Researcher: The site is a stretch of β-sheet where aromatic and aliphatic side chains lie beside several arginines, so a binder has to cover a greasy surface while accommodating positive charge. The target is a STAS domain-containing protein from Pseudonocardia: MRSRHRPARLDPVTVTTMALPETTGTSRPHMYRLATDALYATAFRLPSGRLVVSCLGAVDSASAAALDTFLRELIGPTRYVVLDLSGVEHLGTAAIETLVAVGRGGTRVRVRRGRTREVHRALAGSGALTVLEDG

The starting binder is a nanobody: EVQLVESGGGLVQPGGSLRLSCTTSTSISSLYAMGWYRQAPGKQRELVASINDDDSKNYADSMKGRFTISRDNARNTVFLEMNNLTTEDTAVYYCNAWLLTDDDDLDSYWGQGTQVTVSS

In silico complex, binder last:
């Protein structure tokens, strides 16, 4: 009799950080990306220190964990993140809890919700906007 | 408001090449970054390539060596040259631009997309 095991791993799919150019004497943001099965995120660090993250797709529980790690690695000393969710079609409960936790941890989090009905309902109905800024 | 118009998509055989163009309504030298994303059926939109205003470039790992992004500031146009295409490259390709606002934010703009179909 053989034993069948499947890994219980939710793959943090590729977290790709572009190596910072050693000679960038400009104040331009560096672009970072996160890719999971459901979510593609692009992040820019602006010269002001603000982090702008554009999210595309869906933020399910596996993607929420990856996004949490991604944000924690990229949030700089200003601790200010703008999250552009206008390309997100689904925002799960774990994702909302992650963002709220980031906000409660001392990071100013501003969300651009876009026009998708599900994301609007998820943020408004969860009470997350008592912690996160809308705009 | 930045308007983006893609062109150059179409049907191509595997191993073939296409050149996509994206023309902007504003000077591309004033844009913080431009790029190409793609979305295959059933998948999320993903980065293909981007180019910053200092001409530095980024490519997704799966595109290495096959795709080239470039720009022509005088014509307000960004190009994506795609070589050695396979059926896995079949997708809608979107032009994207980022404008740094006076409020120290980035606003994103998207074109309507151009279909690339690679069929054997």
């Amino acid at each position: 009799m053989r034993s069948r095991h499947r890994p219980a791993r939710l793959d943090p799919v590729t977290v790709t950080t572009m190596a910072l150019p050693e000679t960038t004497g400009t104040s331009r943001p560096h672009m970072y990306r996160l890719a999971t099965d459901a979510l593609y995120a692009t992040a820019f660090r602006l010269p002001s220190g603000r982090l702008v993250v554009s999210c595309l797709g869906a933020v399910d529980s596996a993607s929420a964990a990856a996004l949490d790690t991604f944000l924690r690695e990229l949030i700089g000393p200003t601790r200010y993140v703008v999250l552009d969710l206008s390309g997100v079609e689904h925002l799960g409960t774990a994702a909302i809890e992650t963002l709220v936790a980031v906000g409660r941890g001392g990071t100013r989090v501003r969300v651009r919700r876009g026009r998708t009905r599900e994301v609007h309902r998820a943020l408004a109905g969860s009470g997350a906007l008592t912690v996160l800024e809308d705009g | 408001e930045v308007q983006l118009v893609e062109s150059g998509g179409g049907l191509v055989q595997p191993g073939g090449s296409l050149r996509l163009s994206c023309t902007t309504s504003t000077s591309i030298s004033s844009l913080y970054a431009m790029g190409w994303y793609r979305q295959a059926p059933g998948k999320q939109r993903e980065l293909v390539a981007s180019i910053n205003d200092d001409d530095s470039k980024n490519y997704a790992d799966s595109m290495k060596g096959r795709f080239t992004i470039s720009r022509d500031n005088a014509r307000n146009t960004v190009f994506l040259e795609m070589n050695n295409l396979t059926t896995e490259d079949t997708a809608v390709y979107y032009c994207n631009a980022w404008l740094l606002t006076d409020d120290d934010d980035l606003d994103s703009y998207w074109g309507q997309g151009t279909q690339v179909t690679v069929s054997s």

How do they meet?

Modeller: The structures and binding changes are all computed, not measured. Numbering is sequential along each chain, with no antibody scheme. In the binder's CDR3 loop, Trp98, Leu100 and Leu106 cover target Phe44, Leu46 and Val52, while aspartates pair with target Arg50, Arg110 and Arg112. The framework rests against target Tyr40 and Leu56.

Researcher: The first round combines Asp53→Trp and Asp54→Tyr in CDR2 with Asp103→Glu in CDR3. Would it bind less well than the start?

Modeller: Yes, it is predicted to. Originally, binder Asp53 has no steady partner, Asp54 grazes target Thr26, and Asp103 has a backbone hydrogen bond with target Arg50. The variant cannot be placed reliably, so the cause is unclear. The start remains the working design.

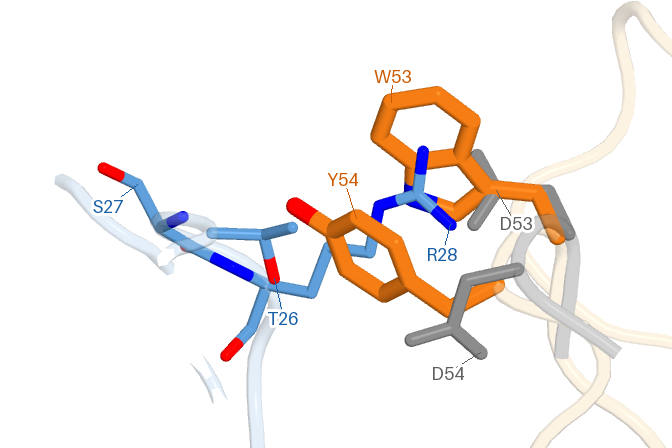
Asp54→Tyr and Asp53→Trp laid onto the earlier pose, with old side chains gray, new ones orange, and target Thr26, Ser27 and Arg28 blue. The close-ups each come from a single predicted structure, whose polar contacts are dashed; some don't hold up in repeat predictions, and the text doesn't count them.

Researcher: Verdict on Asn58→Met, Trp98→Ile and Asp105→Arg?

Modeller: Strongly detrimental in the prediction, with no dependable pose. Binder Asn58 lies against target Met18 and Met31, Trp98 covers target Phe44 and Ser54, and Asp105 forms salt bridges with target Arg50 and Arg110. Losing the ring or reversing the charge could each hurt.

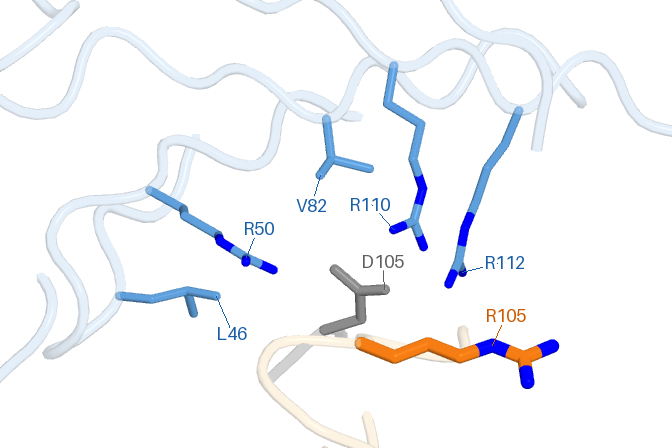
Asp105→Arg near target Arg50, Arg110 and Arg112.

Researcher: Does Leu106→Tyr bind more tightly or more loosely?

Modeller: Neither; predicted binding is about the same, so leucine stays. Tyrosine leaves target Phe44 but reaches Val82 and hydrogen-bonds to Asp84, while binder Asp103 and Asp105 lose their links to target Arg50. The gains and losses may cancel.

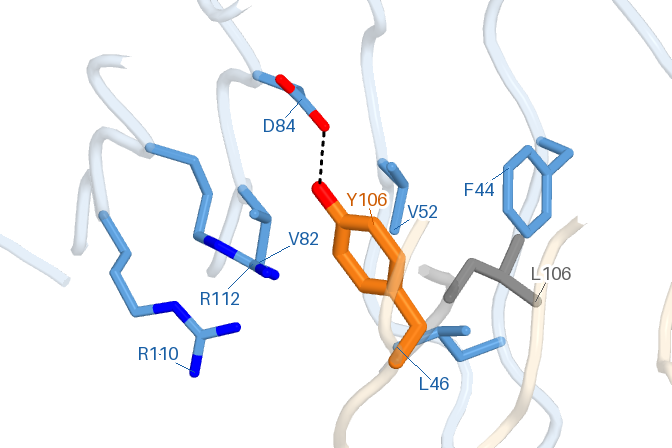
Leu106→Tyr among target Phe44, Leu46, Val52, Val82 and Asp84.

Researcher: Would Tyr59→Phe, in CDR2, bind less well than the working design?

Modeller: No, it is expected to bind about as well, and is not kept. Either ring only brushes target Arg33, so the hydroxyl seems dispensable.

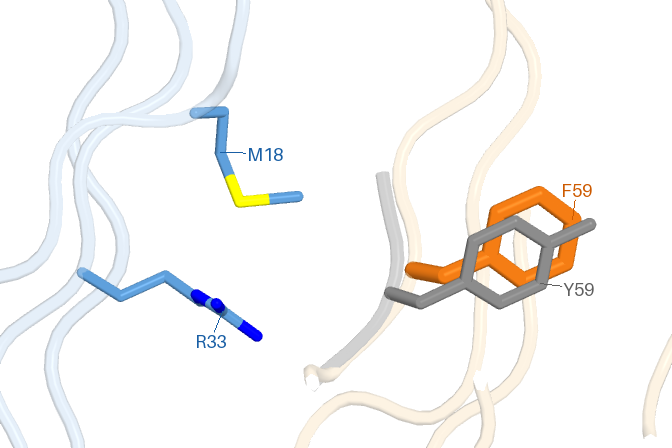
Tyr59→Phe with target Met18 and Arg33.

Researcher: Verdict on Asp53→Leu, Asn58→Ser and Tyr59→Trp?

Modeller: Neutral, as modelled, and none carries forward. Binder position 53 still lacks a steady partner, and 59 still skims target Arg33. Serine gives up most of asparagine's contact with target Met18 and Met31, suggesting that it contributes little.

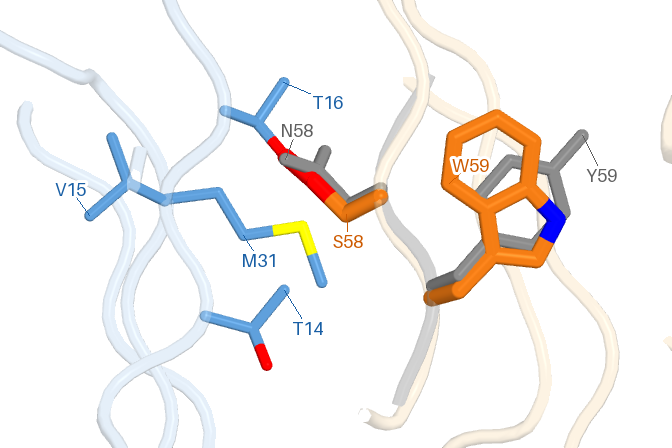
Asn58→Ser and Tyr59→Trp, with the old binder laid onto the new pose, near target Thr14, Val15, Thr16 and Met31.

Researcher: Is binding tighter or looser with Leu100→Ile, Asp104→Asn and Leu106→His?

Modeller: Far looser, by prediction, and the variant's placement is uncertain. In the working design both leucines touch target Leu46, with Leu106 also against Phe44 and Val52, while binder Asp104 hydrogen-bonds to target Ser48. Polar histidine may suit that greasy patch poorly, but the edits cannot be separated.

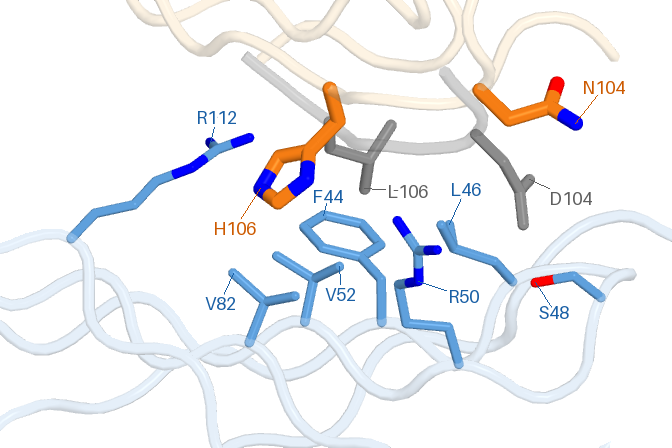
Leu106→His and Asp104→Asn laid onto the earlier pose, beside target Phe44, Leu46, Ser48, Arg50 and Val52.

Researcher: Would Asp54→Leu bind less well?

Modeller: No, about as well in the model, so aspartate stays. The faint contact with target Thr26 disappears, and leucine finds no lasting replacement. Binder Asn58 also slips off target Met31, apparently at little cost.

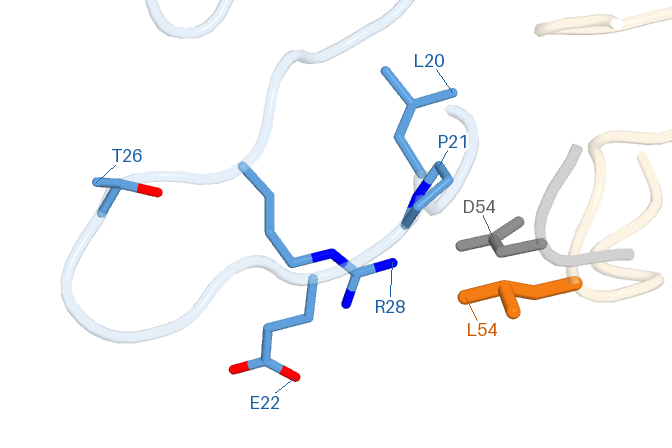
Asp54→Leu near target Leu20, Thr26 and Arg28.

Researcher: Verdict on Leu106→Ile?

Modeller: Predicted to be beneficial, and it becomes the working design. Isoleucine, which branches closer to the backbone, keeps target Phe44 and Val52 but loses Leu46 and the backbone hydrogen bond with Arg112. The pose shifts: binder Tyr32 reaches target Pro29 and Met31, and Trp98 gains target Thr42, while binder Tyr37 loses its hydrogen bond to that threonine. The benefit may come from this reseating, since the local contacts do not explain it.

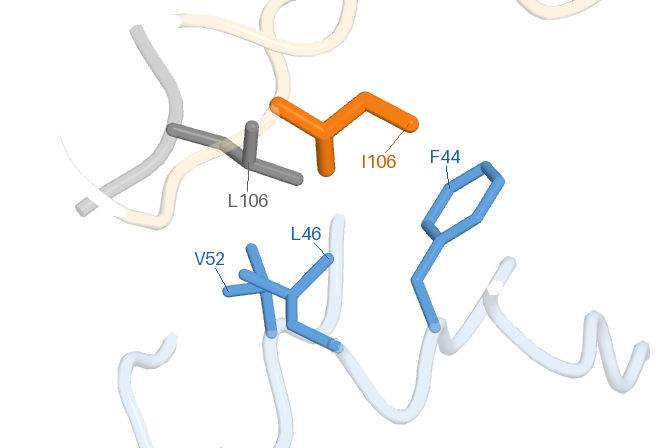
Leu106→Ile with target Phe44, Leu46 and Val52.

Researcher: On this background, does Tyr59→Phe tighten or loosen binding?

Modeller: Neither, in the prediction. Both rings lack a steady target contact in this pose, and the working design keeps tyrosine.

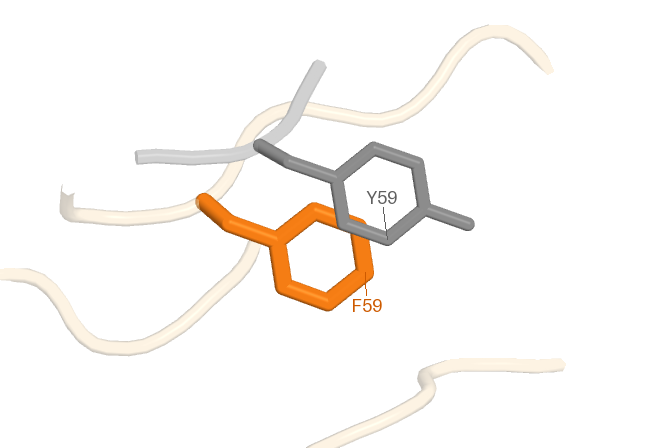
Tyr59→Phe, with no target residue close enough to draw.

Researcher: Would Tyr59→Phe, Ile106→Leu and Ser108→Ile together bind less well?

Modeller: No, they are predicted to bind far better, and all carry forward. Where binder Ser108 had no steady partner, isoleucine lies against target Ser54 and Asp84. Leu106 recovers target Leu46 and the backbone bond with Arg112, and Phe59 gains a backbone hydrogen bond with target Arg33. The pose shifts again, bringing binder Tyr32 onto target Leu46 and binder Ala33 onto target Phe44.

Only Ile108 distinguishes this design from the neutral Tyr59→Phe variant of the start. That points to isoleucine, probably because it covers more of the sheet, though it may act together with Phe59.

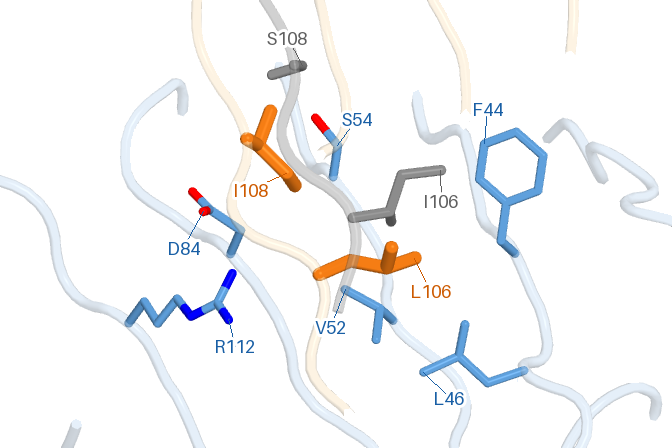
Ile106→Leu and Ser108→Ile with target Phe44, Leu46, Val52, Ser54, Asp84 and Arg112.

Researcher: Verdict on Asn58→Gly, Leu106→Gly and Asp107→Gln?

Modeller: Heavily detrimental, as computed, with no trustworthy pose. Binder Asn58 only grazes target Met31, but glycine at 106 removes the side chain covering target Phe44, Leu46 and Val52, and glutamine cannot keep Asp107's salt bridge with target Arg112. Either loss could matter, as could a floppier backbone.

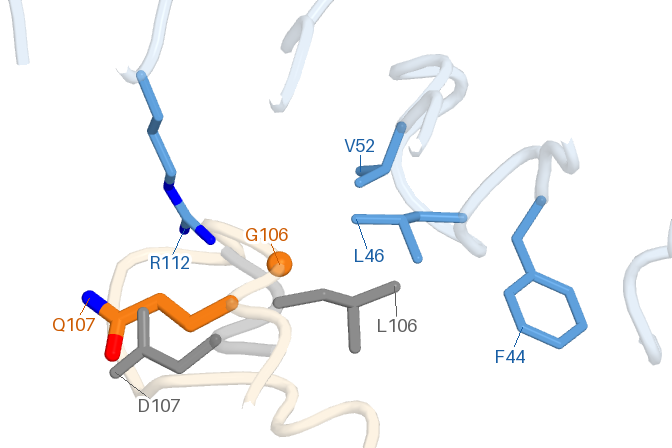
Leu106→Gly and Asp107→Gln with target Phe44, Leu46, Val52 and Arg112.

Researcher: Does Trp98→Ile alone bind more tightly or more loosely?

Modeller: Much more loosely, the model predicts. The broad indole spans target Thr42, Phe44, Val52 and Ser54, whereas the isoleucine variant has no reliable placement. Being hydrophobic is apparently not enough here.

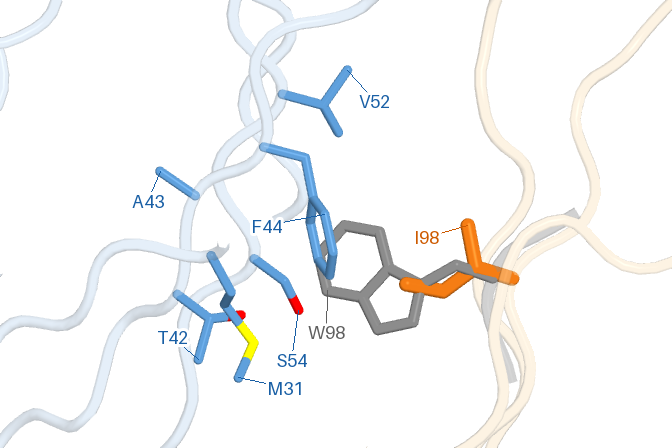
Trp98→Ile with target Thr42, Phe44, Val52 and Ser54.

Researcher: Would Asp107→Trp bind less well?

Modeller: Yes, far less well by prediction. Tryptophan still lies against target Arg112, but the salt bridge is gone, and binder Asn52 loses its hold on target Pro29. An aromatic face seems a poor substitute for negative charge beside this arginine.

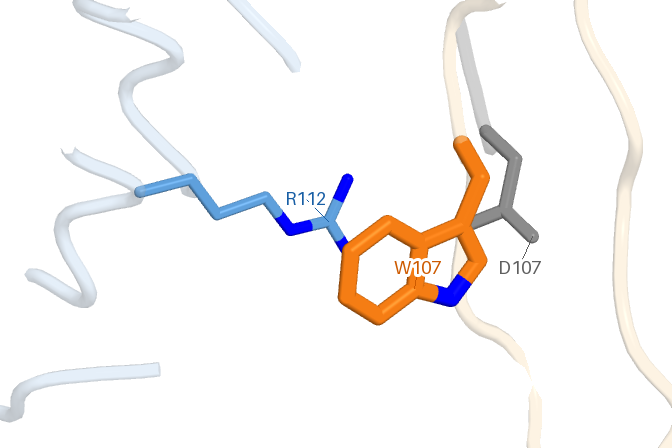
Asp107→Trp beside target Arg112.

Researcher: Verdict on the round with Ser50→Thr, Asp53→Lys and Asp105→Tyr?

Modeller: Severely detrimental in the model, and the pose is unresolved. Binder Ser50 and Asp53 only skim target Met31 and Pro29, respectively, while Asp105 pairs with target Arg110 and Arg112. Losing that acid is a plausible cause, though it is not isolated.

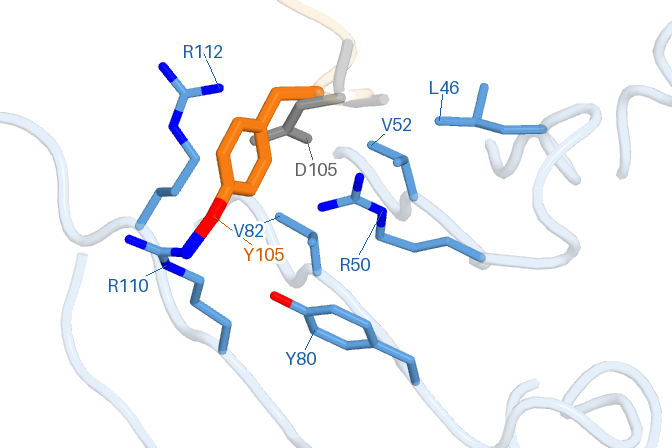
Asp105→Tyr near target Arg50, Tyr80, Arg110 and Arg112.

Researcher: Is Leu100→Val tighter or looser?

Modeller: Looser, as predicted. Leucine reaches target Leu46, while valine makes no steady contact, probably because it is too short. New contacts from the binder's CDR2 to target Arg28 and Met31 do not appear to compensate.

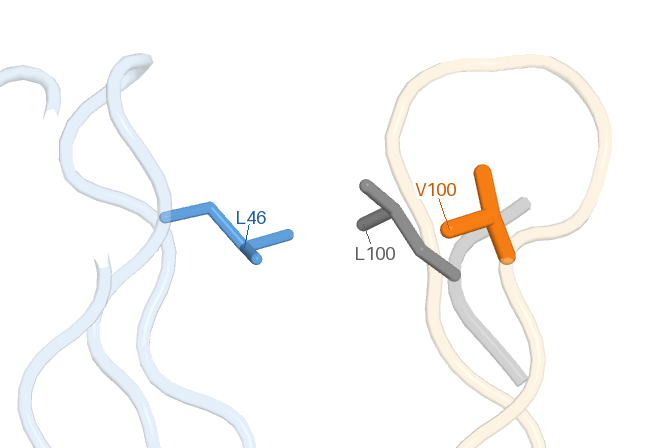
Leu100→Val beside target Leu46.

Researcher: Would Phe59→Gln bind less well?

Modeller: No, its expected binding is about the same, and phenylalanine stays. The backbone hydrogen bond with target Arg33 gives way to a main-chain pairing with target Thr14, and binder Lys57 pairs likewise with target Thr16. Backbone bonding may explain why the side chain matters so little.

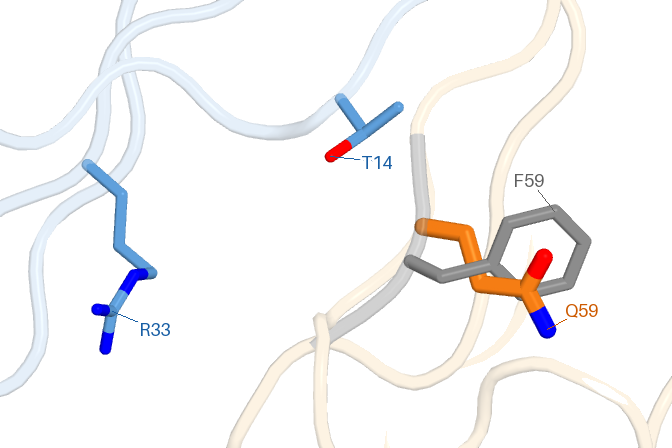
Phe59→Gln with target Thr14 and Arg33.

Researcher: Verdict on Trp98→Tyr?

Modeller: Strongly detrimental, by prediction. Tyrosine keeps target Phe44 but loses Thr42, Val52 and Ser54, and the pose shifts. Taken with the isoleucine result, this suggests that the position needs the indole's full breadth.

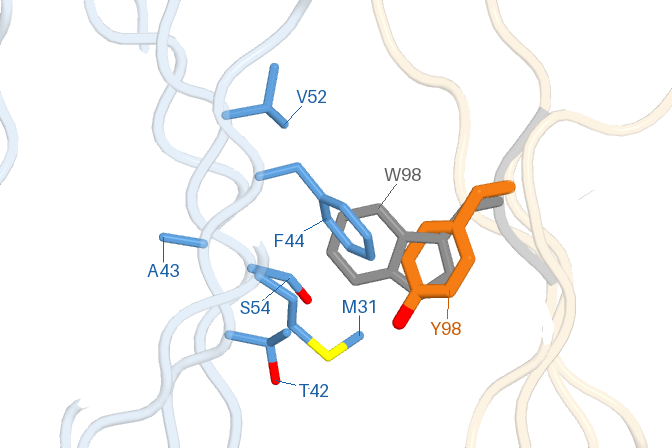
Trp98→Tyr with target Thr42, Phe44, Val52 and Ser54.

Researcher: Which design comes out best overall?

Modeller: The one carrying Tyr59→Phe and Ser108→Ile, with leucine restored at 106. It is predicted to bind far better than the start, with a confidently modelled interface: EVQLVESGGGLVQPGGSLRLSCTTSTSISSLYAMGWYRQAPGKQRELVASINDDDSKNFADSMKGRFTISRDNARNTVFLEMNNLTTEDTAVYYCNAWLLTDDDDLDIYWGQGTQVTVSS

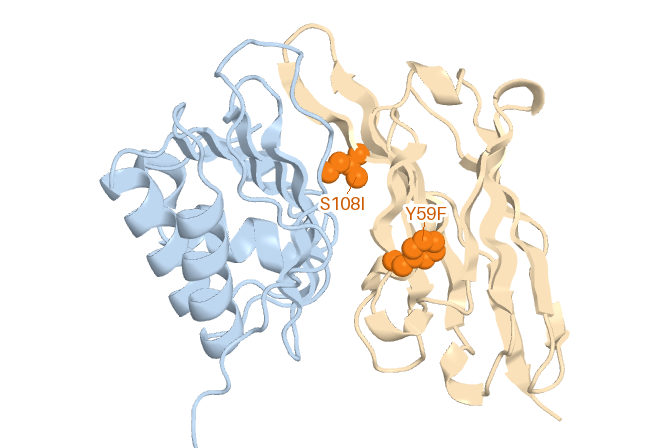
The final complex, with the target pale blue, the binder pale orange, and the side chains from Tyr59→Phe and Ser108→Ile as orange spheres.

Researcher: So what does this target want from a binder?

Modeller: The predictions favor a CDR3 that covers the sheet with well-fitted hydrophobic side chains. That means tryptophan at 98 across target Thr42, Phe44, Val52 and Ser54, leucine at 100 to reach target Leu46, and isoleucine at 108 over target Ser54 and Asp84. Binder position 106 suits a substantial, largely nonpolar side chain: the best design has leucine, though on the starting background isoleucine does better and tyrosine about as well.

They also favor acids facing target Arg110 and Arg112. The evidence is direct for binder Asp107 and only suggestive for Asp105, which never changes alone. The framework contacts with target Tyr40, Thr42 and Leu56 complete the interface but are untested, while binder position 59 tolerates varied side chains. The predictions argue against shrinking 98 or 100 or removing the charge at 107 and, less certainly, against glycine or histidine at 106 or losing the acid at 105.